# Mutating a minibinder against a Micromonospora PH domain-containing protein

The starting design was a helical minibinder of 82 residues, and it had no reliable predicted position on its target, a PH domain-containing protein from Micromonospora. Nothing was measured in a lab: every structure and outcome below was computed.

Target sequence: MWRRNFHPRLSAGPEGLILRGQWRTIRVPWSAVVRCDAGYHGITITCVDGSRVVAPAPQRSNLSRWLGRETRADVVAAYLERRAREHRRMSAGAPPRLPYEG

Starting design: MSEAELEAVSAEFGKALEEEGGLSASEARVLARAFRRHLKTKSVDEVLDELASIFADGDNEMFSEDQARHVIAAIRRFARSQ

Each round mutated the best design so far, called the template. Mutations are always in the binder, and target residues are labelled as such.

## Helix 2 and its neighbours

Round 1 combined Glu27Asp in helix 2, Val47Ala in helix 3 and Asn60Thr in a loop. With the template unplaced, none of the old residues had known partners. Contact with the target was predicted to stay about the same. The variant was no easier to place, so the starting design remained the template.

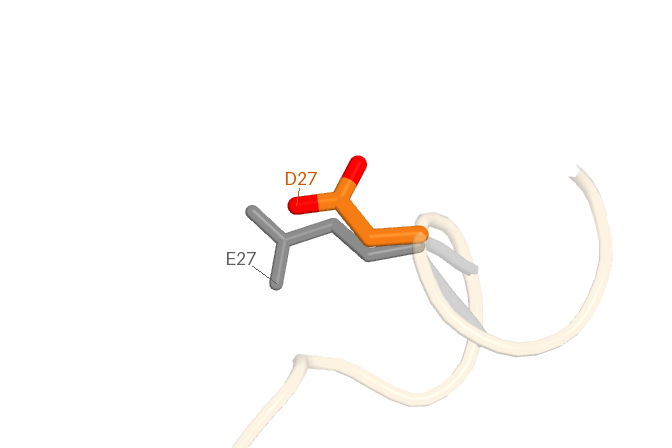
Glu27Asp, with the old binder laid onto the new pose and no target residue near enough to draw; close-ups show old side chains in gray, new ones in orange and target residues in blue. These views use one predicted model apiece and draw its polar contacts as dashes; the text goes by what most predictions agree on, which may be fewer bonds.

Round 2 tried Leu31Phe in helix 2, where the leucine likewise had no assignable contacts. Against the template, it won on predicted binding and was carried forward. The binder now had a defined pose, with Phe31 resting against target Leu63, Leu67 and Val75. The broader aromatic side chain probably filled this hydrophobic patch better than leucine could.

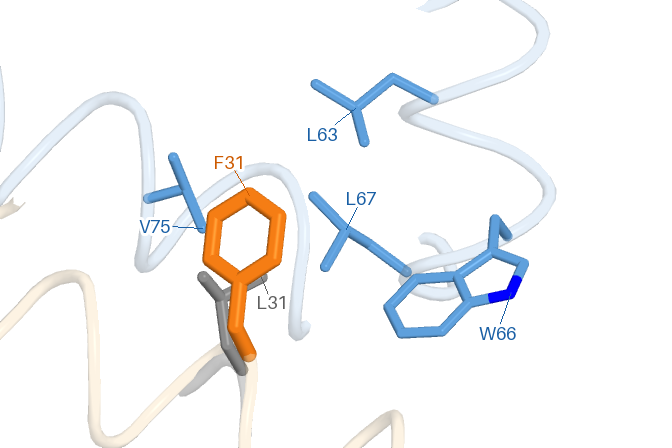
Leu31Phe with target Leu63, Trp66, Leu67 and Val75.

Round 3 made Ala34Ile and His38Gly in helix 2, plus Phe55Ile in helix 3. Ala34 had sat against target Trp66 and Leu67, and Phe55 against target Leu63. His38 had leaned on target Trp66 and hydrogen-bonded to its backbone. The trio greatly weakened predicted binding, and the pose became uncertain. Crowding at 34, the missing histidine side chain and the lost ring at 55 were all plausible causes, but could not be separated.

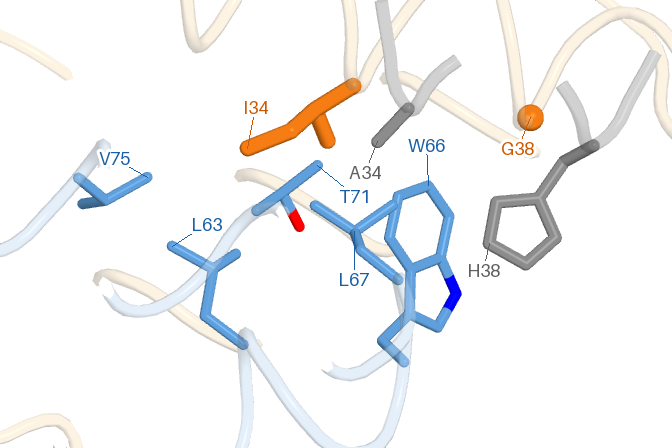
Ala34Ile and His38Gly with target Leu63, Trp66, Leu67, Thr71 and Val75.

Round 4 combined Phe31Trp, Phe35Ala and Glu50Asp. Phe31 had covered target Leu63, Leu67 and Val75, while Phe35 in helix 2 and Glu50 in helix 3 only grazed target Trp66. In the prediction, this set seemed to hurt binding and left no dependable pose. Tryptophan may have been too large for the patch, or removing Phe35 may have loosened the binder's own core.

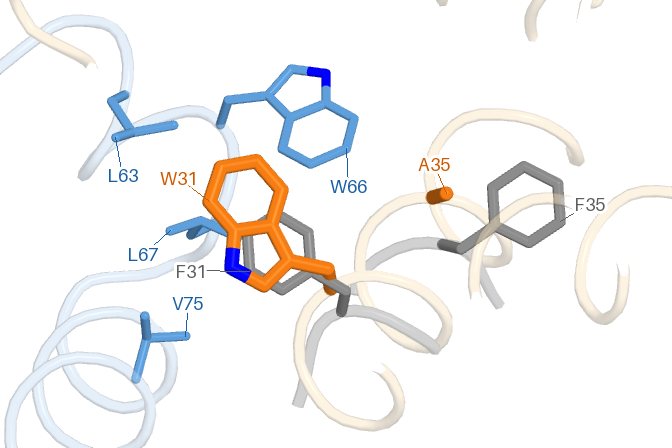
Phe31Trp and Phe35Ala with target Leu63, Trp66, Leu67 and Val75.

Round 5 tried Val30Leu and Arg33Ile in helix 2, with Phe55Leu. Val30 had touched target Thr71, Asp74 and Val75, Arg33 had formed a salt bridge with target Asp74, and Phe55 had met target Leu63. With these mutations, the modelled association seemed to hold, and the template was kept.

Leu30 only brushed the target and Ile33 made no lasting contact, but Leu55 still reached target Leu63. Elsewhere, Asp59 and Glu61 gained hydrogen bonds to target Leu63 and Ser64, and Phe31 traded target Val75 for Trp66. The salt bridge looked dispensable, although those gains may have masked its loss.

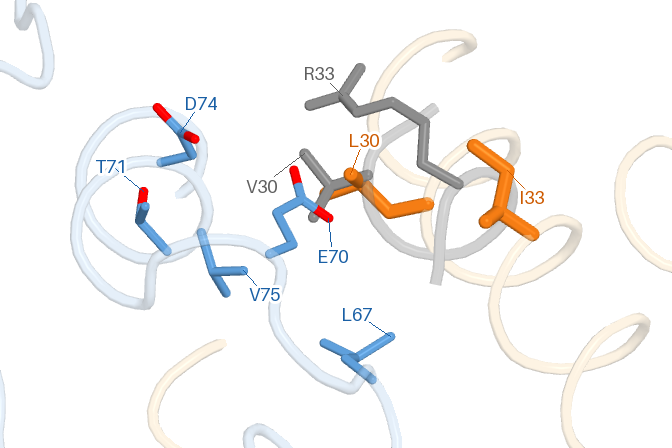
Val30Leu and Arg33Ile with target Leu67, Glu70, Thr71, Asp74 and Val75.

## The surface around target Trp66

Round 6 tested Phe35Trp alone, at a helix 2 position that had only skimmed target Trp66. Introducing it lowered predicted binding, and the binder could no longer be placed reliably. So faint a contact explained little. Perhaps the larger ring disturbed the packing of the binder's helices.

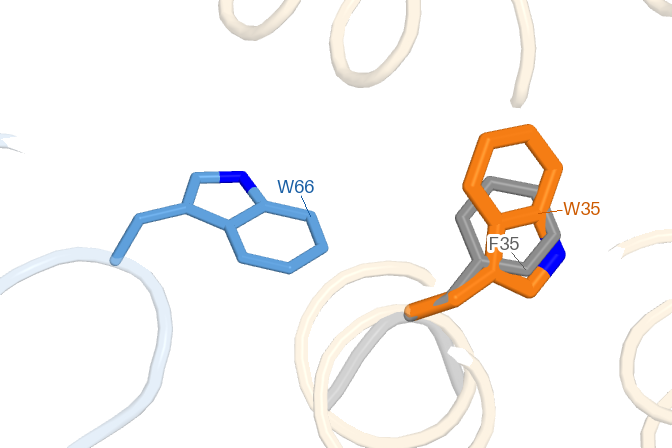
Phe35Trp beside target Trp66, with the variant laid onto the earlier design's pose.

Round 7 made Ile54Gln in helix 3, where the isoleucine had nestled against target Asn62, Leu63 and Trp66. When it was applied, predicted contact with the target weakened and the pose was left in doubt. A polar amide gives up favorable interactions with water on burial, so it probably suited this largely greasy spot poorly.

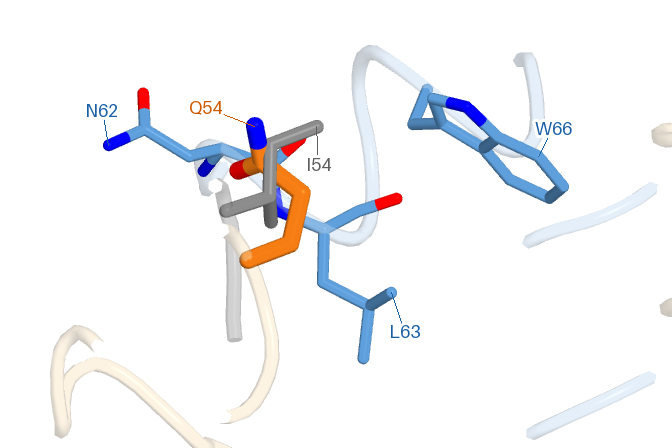
Ile54Gln with target Asn62, Leu63 and Trp66.

Round 8 moved one helical turn back for Leu51Gln. The leucine had lain against target Trp66. Compared with the template, the variant likely lost on predicted binding, again without a settled pose. Glutamine is close to leucine in size, which pointed to polarity as the problem beside the indole ring.

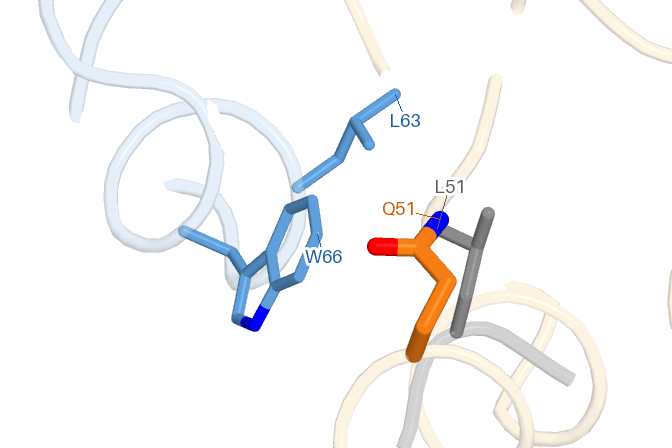
Leu51Gln with target Leu63 and Trp66.

Round 9 replaced the same leucine, still the template's contact with target Trp66, through Leu51Arg. This sharply weakened computed binding and gave no trustworthy pose. Arginine can stack favorably on tryptophan, but here its length and charge were probably hard to bury. Both substitutions suggested that position 51 needed a nonpolar side chain.

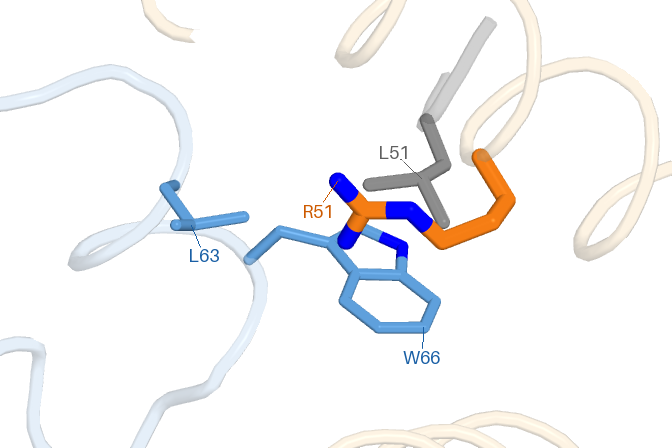
Leu51Arg with target Leu63 and Trp66.

Round 10 tried Val47Met, another turn back along helix 3, where the valine also touched target Trp66. The mutation seemed to hurt predicted binding, and the binder's placement became unclear. Methionine is nonpolar too, so its longer, more flexible shape was the likelier difficulty.

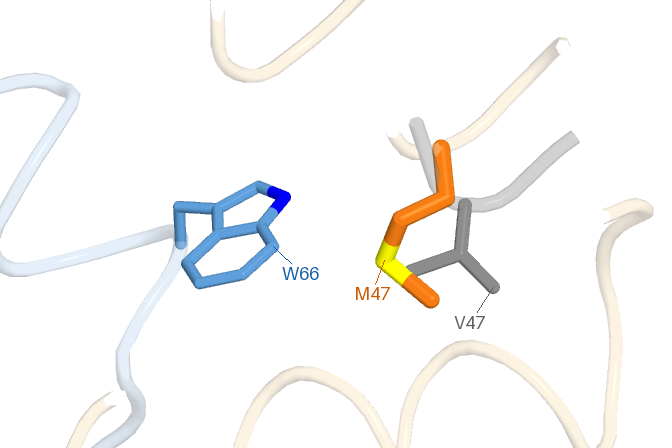
Val47Met with target Trp66.

Round 11 combined Glu27Ala, Arg37Glu and Leu51Arg. In helix 2, Glu27 had formed a salt bridge with target Arg82, and Arg37 had hydrogen-bonded to the backbone of target Trp66 and Leu67. Leu51 had rested on target Trp66. With this set, the modelled association deteriorated badly, with no clear pose remaining. Leu51Arg had produced a large drop by itself, so the cost of the other two mutations was unknown.

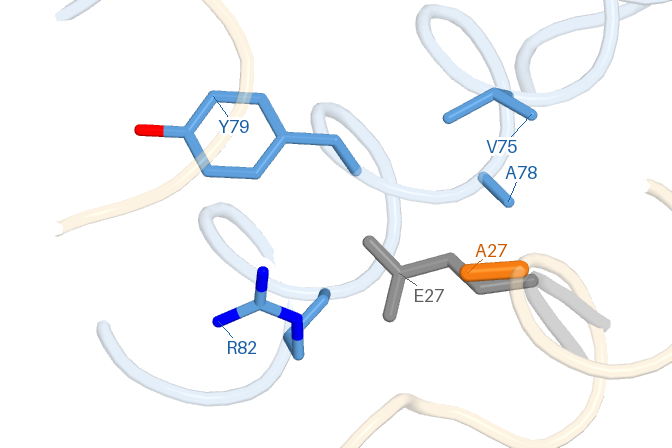
Glu27Ala with target Val75, Ala78, Tyr79 and Arg82, the variant laid onto the earlier design's pose.

Round 12 made Glu27Arg, Ala34Phe and the loop mutation Ser64Tyr. Glu27 had paired with target Arg82, Ala34 had fitted against target Trp66 and Leu67, and the binder's Ser64 had just reached target Arg4. Introducing them lowered predicted binding and left the pose unresolved. Repulsion between the two arginines or crowding at 34 could have been responsible, though neither was isolated.

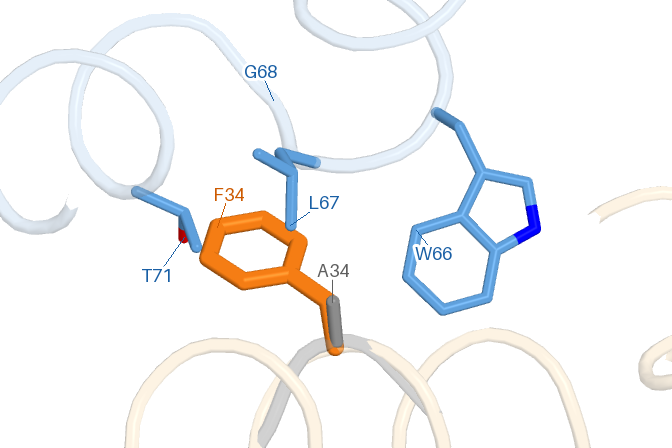
Ala34Phe with target Trp66, Leu67, Gly68 and Thr71, the variant laid onto the earlier design's pose.

## The loops and the helix bearing target Tyr79 and Arg82

Round 13 tested Phe63Tyr in the loop after helix 3, where the phenylalanine had contacted target Leu63. When it was applied, predicted contact with the target strengthened greatly, and this variant became the template.

Tyr63 kept target Leu63 and also reached target Tyr79. Ser24 settled against target Arg82, and Glu27 against target Tyr79 and Arg82. Meanwhile, Glu61 lost a backbone hydrogen bond to target Arg4, and Met62 left target Phe6 and Arg72. The added hydroxyl showed no hydrogen bond to the target, so the benefit may have come from a snugger seating along this target helix.

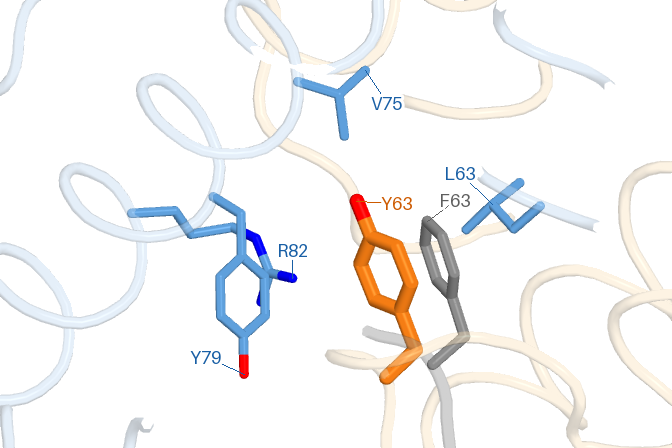
Phe63Tyr with target Leu63, Val75, Tyr79 and Arg82.

Round 14 combined the loop mutations Leu23Gln, Ser24Glu and Asn60Thr. Leu23 had grazed target Arg82, Ser24 had rested against it, and Asn60 had touched target Leu63. Against the template, this variant lost heavily on predicted binding.

Thr60 kept its contact, but Gln23 and Glu24 held none steadily, even though glutamate might have paired with the arginine. The binder shifted, and Glu27 left target Ala78, Tyr79 and Arg82 for a salt bridge with target Arg69. That bridge and new hydrogen bonds from Glu61 apparently could not replace the lost packing.

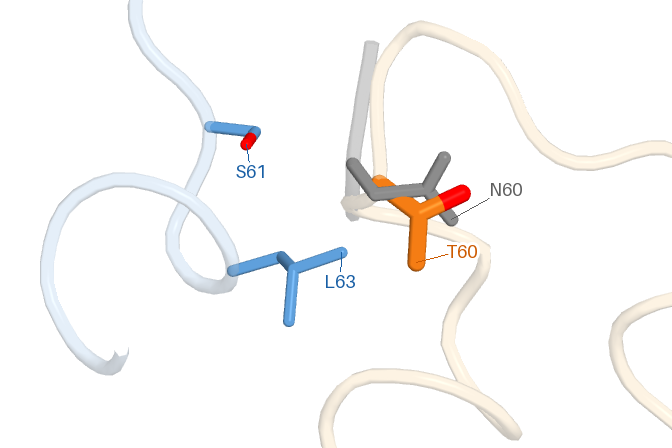
Asn60Thr with target Ser61 and Leu63, the old binder laid onto the new pose.

Round 15 made Ser26Arg and Val30Gly in helix 2, with Asn60Arg. Ser26 had only brushed target Ala78, Val30 had sat against target Thr71, Asp74 and Val75, and Asn60 had met target Leu63. Together they strengthened predicted binding, and all three entered the template.

Arg26 lay across target Ala77 and Ala78, formed a salt bridge with target Glu81 and hydrogen-bonded to the backbone of target Cys36. Gly30 and Arg60 made only light contact. Glu61 gained a hydrogen bond to target Ser61 and contact with target Leu63, while Met62 traded target Val76 for Ser11. Arginine's long stem and charged tip looked well matched to the site at 26, but no variant showed that it alone earned the gain.

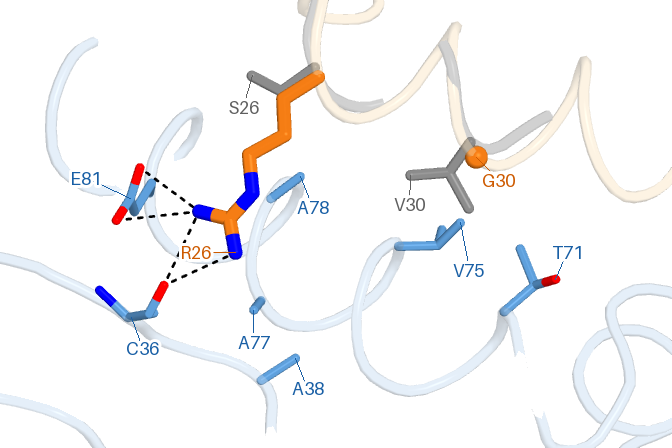
Ser26Arg and Val30Gly with target Cys36, Ala38, Thr71, Val75, Ala77, Ala78 and Glu81.

Round 16 tried Gln67Arg in helix 4, where the glutamine had hydrogen-bonded to target Arg82. In the prediction, it seemed to hurt binding. Arg67 placed its positive charge close to that target arginine, and Met62 lost touch with target Ser11. Exchanging a hydrogen bond acceptor for a repelling charge was the likely reason.

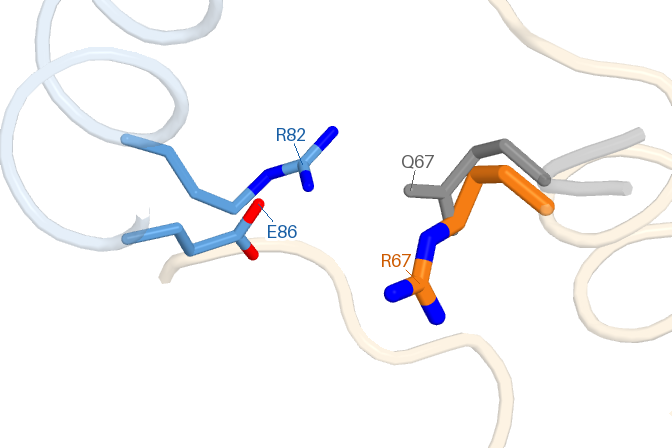
Gln67Arg with target Arg82 and Glu86.

Round 17 tested Ser24Thr, in the loop before helix 2, where the serine had rested against target Arg82. With this mutation, the modelled association deteriorated sharply. Thr24 still touched the same arginine, so the contacts did not explain the drop. Its extra methyl group may have strained the loop or the start of the helix.

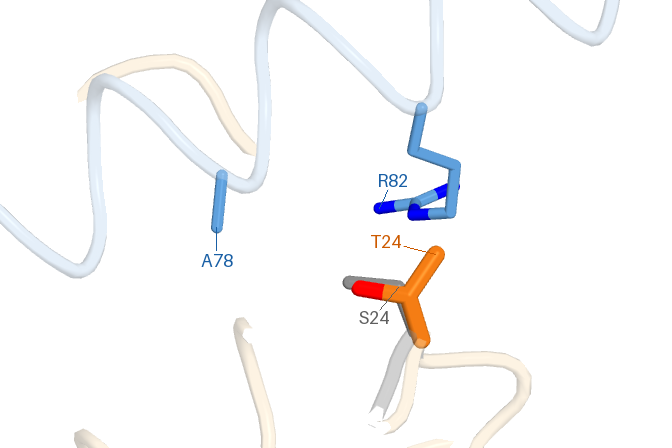
Ser24Thr with target Ala78 and Arg82.

Round 18 combined Ser24Arg, Arg26Ala and Met62Thr. Ser24 had touched target Arg82, and Arg26 had engaged target Cys36, Ala77, Ala78 and Glu81. Met62, in the loop after helix 3, had lain among target Leu10, Ser11, Ala12, Tyr79 and Leu80, with a backbone hydrogen bond to that tyrosine. Introducing the three lowered predicted binding by a wide margin.

None of the new residues kept a stable contact. The binder shifted, Glu27 again came away from target Ala78, Tyr79 and Arg82, and Glu61 found target Ser64 and Arg69. Shortening two well-connected side chains and putting a positive charge near target Arg82 could each have contributed.

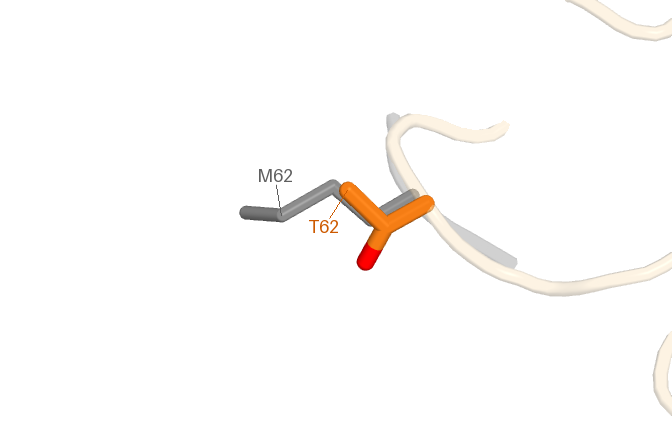
Met62Thr, with the old binder laid onto the new pose and no target residue near enough to draw.

Round 19 made the loop mutation Glu61Gly. The glutamate had touched target Pro58, Ser61 and Leu63, and hydrogen-bonded to that serine. When it was applied, predicted contact with the target was about unchanged, and the template stayed. Gly61 merely skimmed target Ser61 and Leu63, but Asp59 gained a salt bridge with target Arg65, which may have compensated.

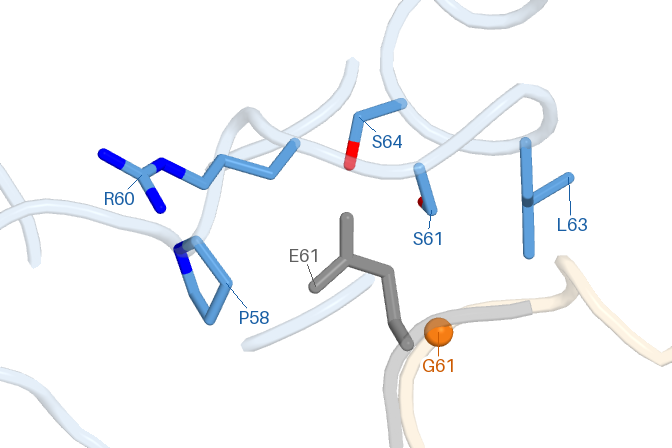
Glu61Gly with target Pro58, Arg60, Ser61, Leu63 and Ser64.

## What this target wants from a binder

The best design came from round 15 and carried Ser26Arg, Val30Gly, Leu31Phe, Asn60Arg and Phe63Tyr. It had a confidently modelled interface and far better predicted binding than the start.

Final design: MSEAELEAVSAEFGKALEEEGGLSAREARGFARAFRRHLKTKSVDEVLDELASIFADGDREMYSEDQARHVIAAIRRFARSQ

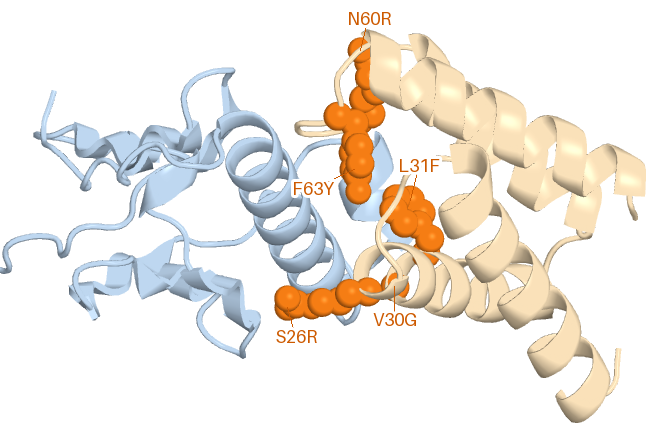
The whole final complex, with the target in pale blue, the binder in pale orange and the side chains that differ from the start as orange spheres.

The predictions favored a closely fitted hydrophobic centre over target Leu63, Trp66, Leu67 and Val75. That meant phenylalanine at binder position 31 and the nonpolar Val47, Leu51 and Ile54 around the target tryptophan, with Ala34 and Phe55 alongside. The largest single gain came from tyrosine at 63, spanning target Leu63 and Tyr79, while neighbouring Met62 reached toward target Leu10 and Leu80.

Around that centre, the favored design used complementary polar groups, though most were never tested singly. Arg26 faced target Glu81, Glu27 and Gln67 faced target Arg82, and Arg37 met target Glu70 and Thr71. His38 and Asp59 hydrogen-bonded to the target's backbone. Positions 30, 33, 60 and 61 looked more forgiving.

The predictions argued against polar or charged side chains at 51, glutamine at 54, extra bulk at 35 or 47, and a positive charge beside target Arg82. Every variant that replaced Ser24 or enlarged Ala34 also fared worse, so both were best left small, with the more direct evidence at 24, where even threonine was costly.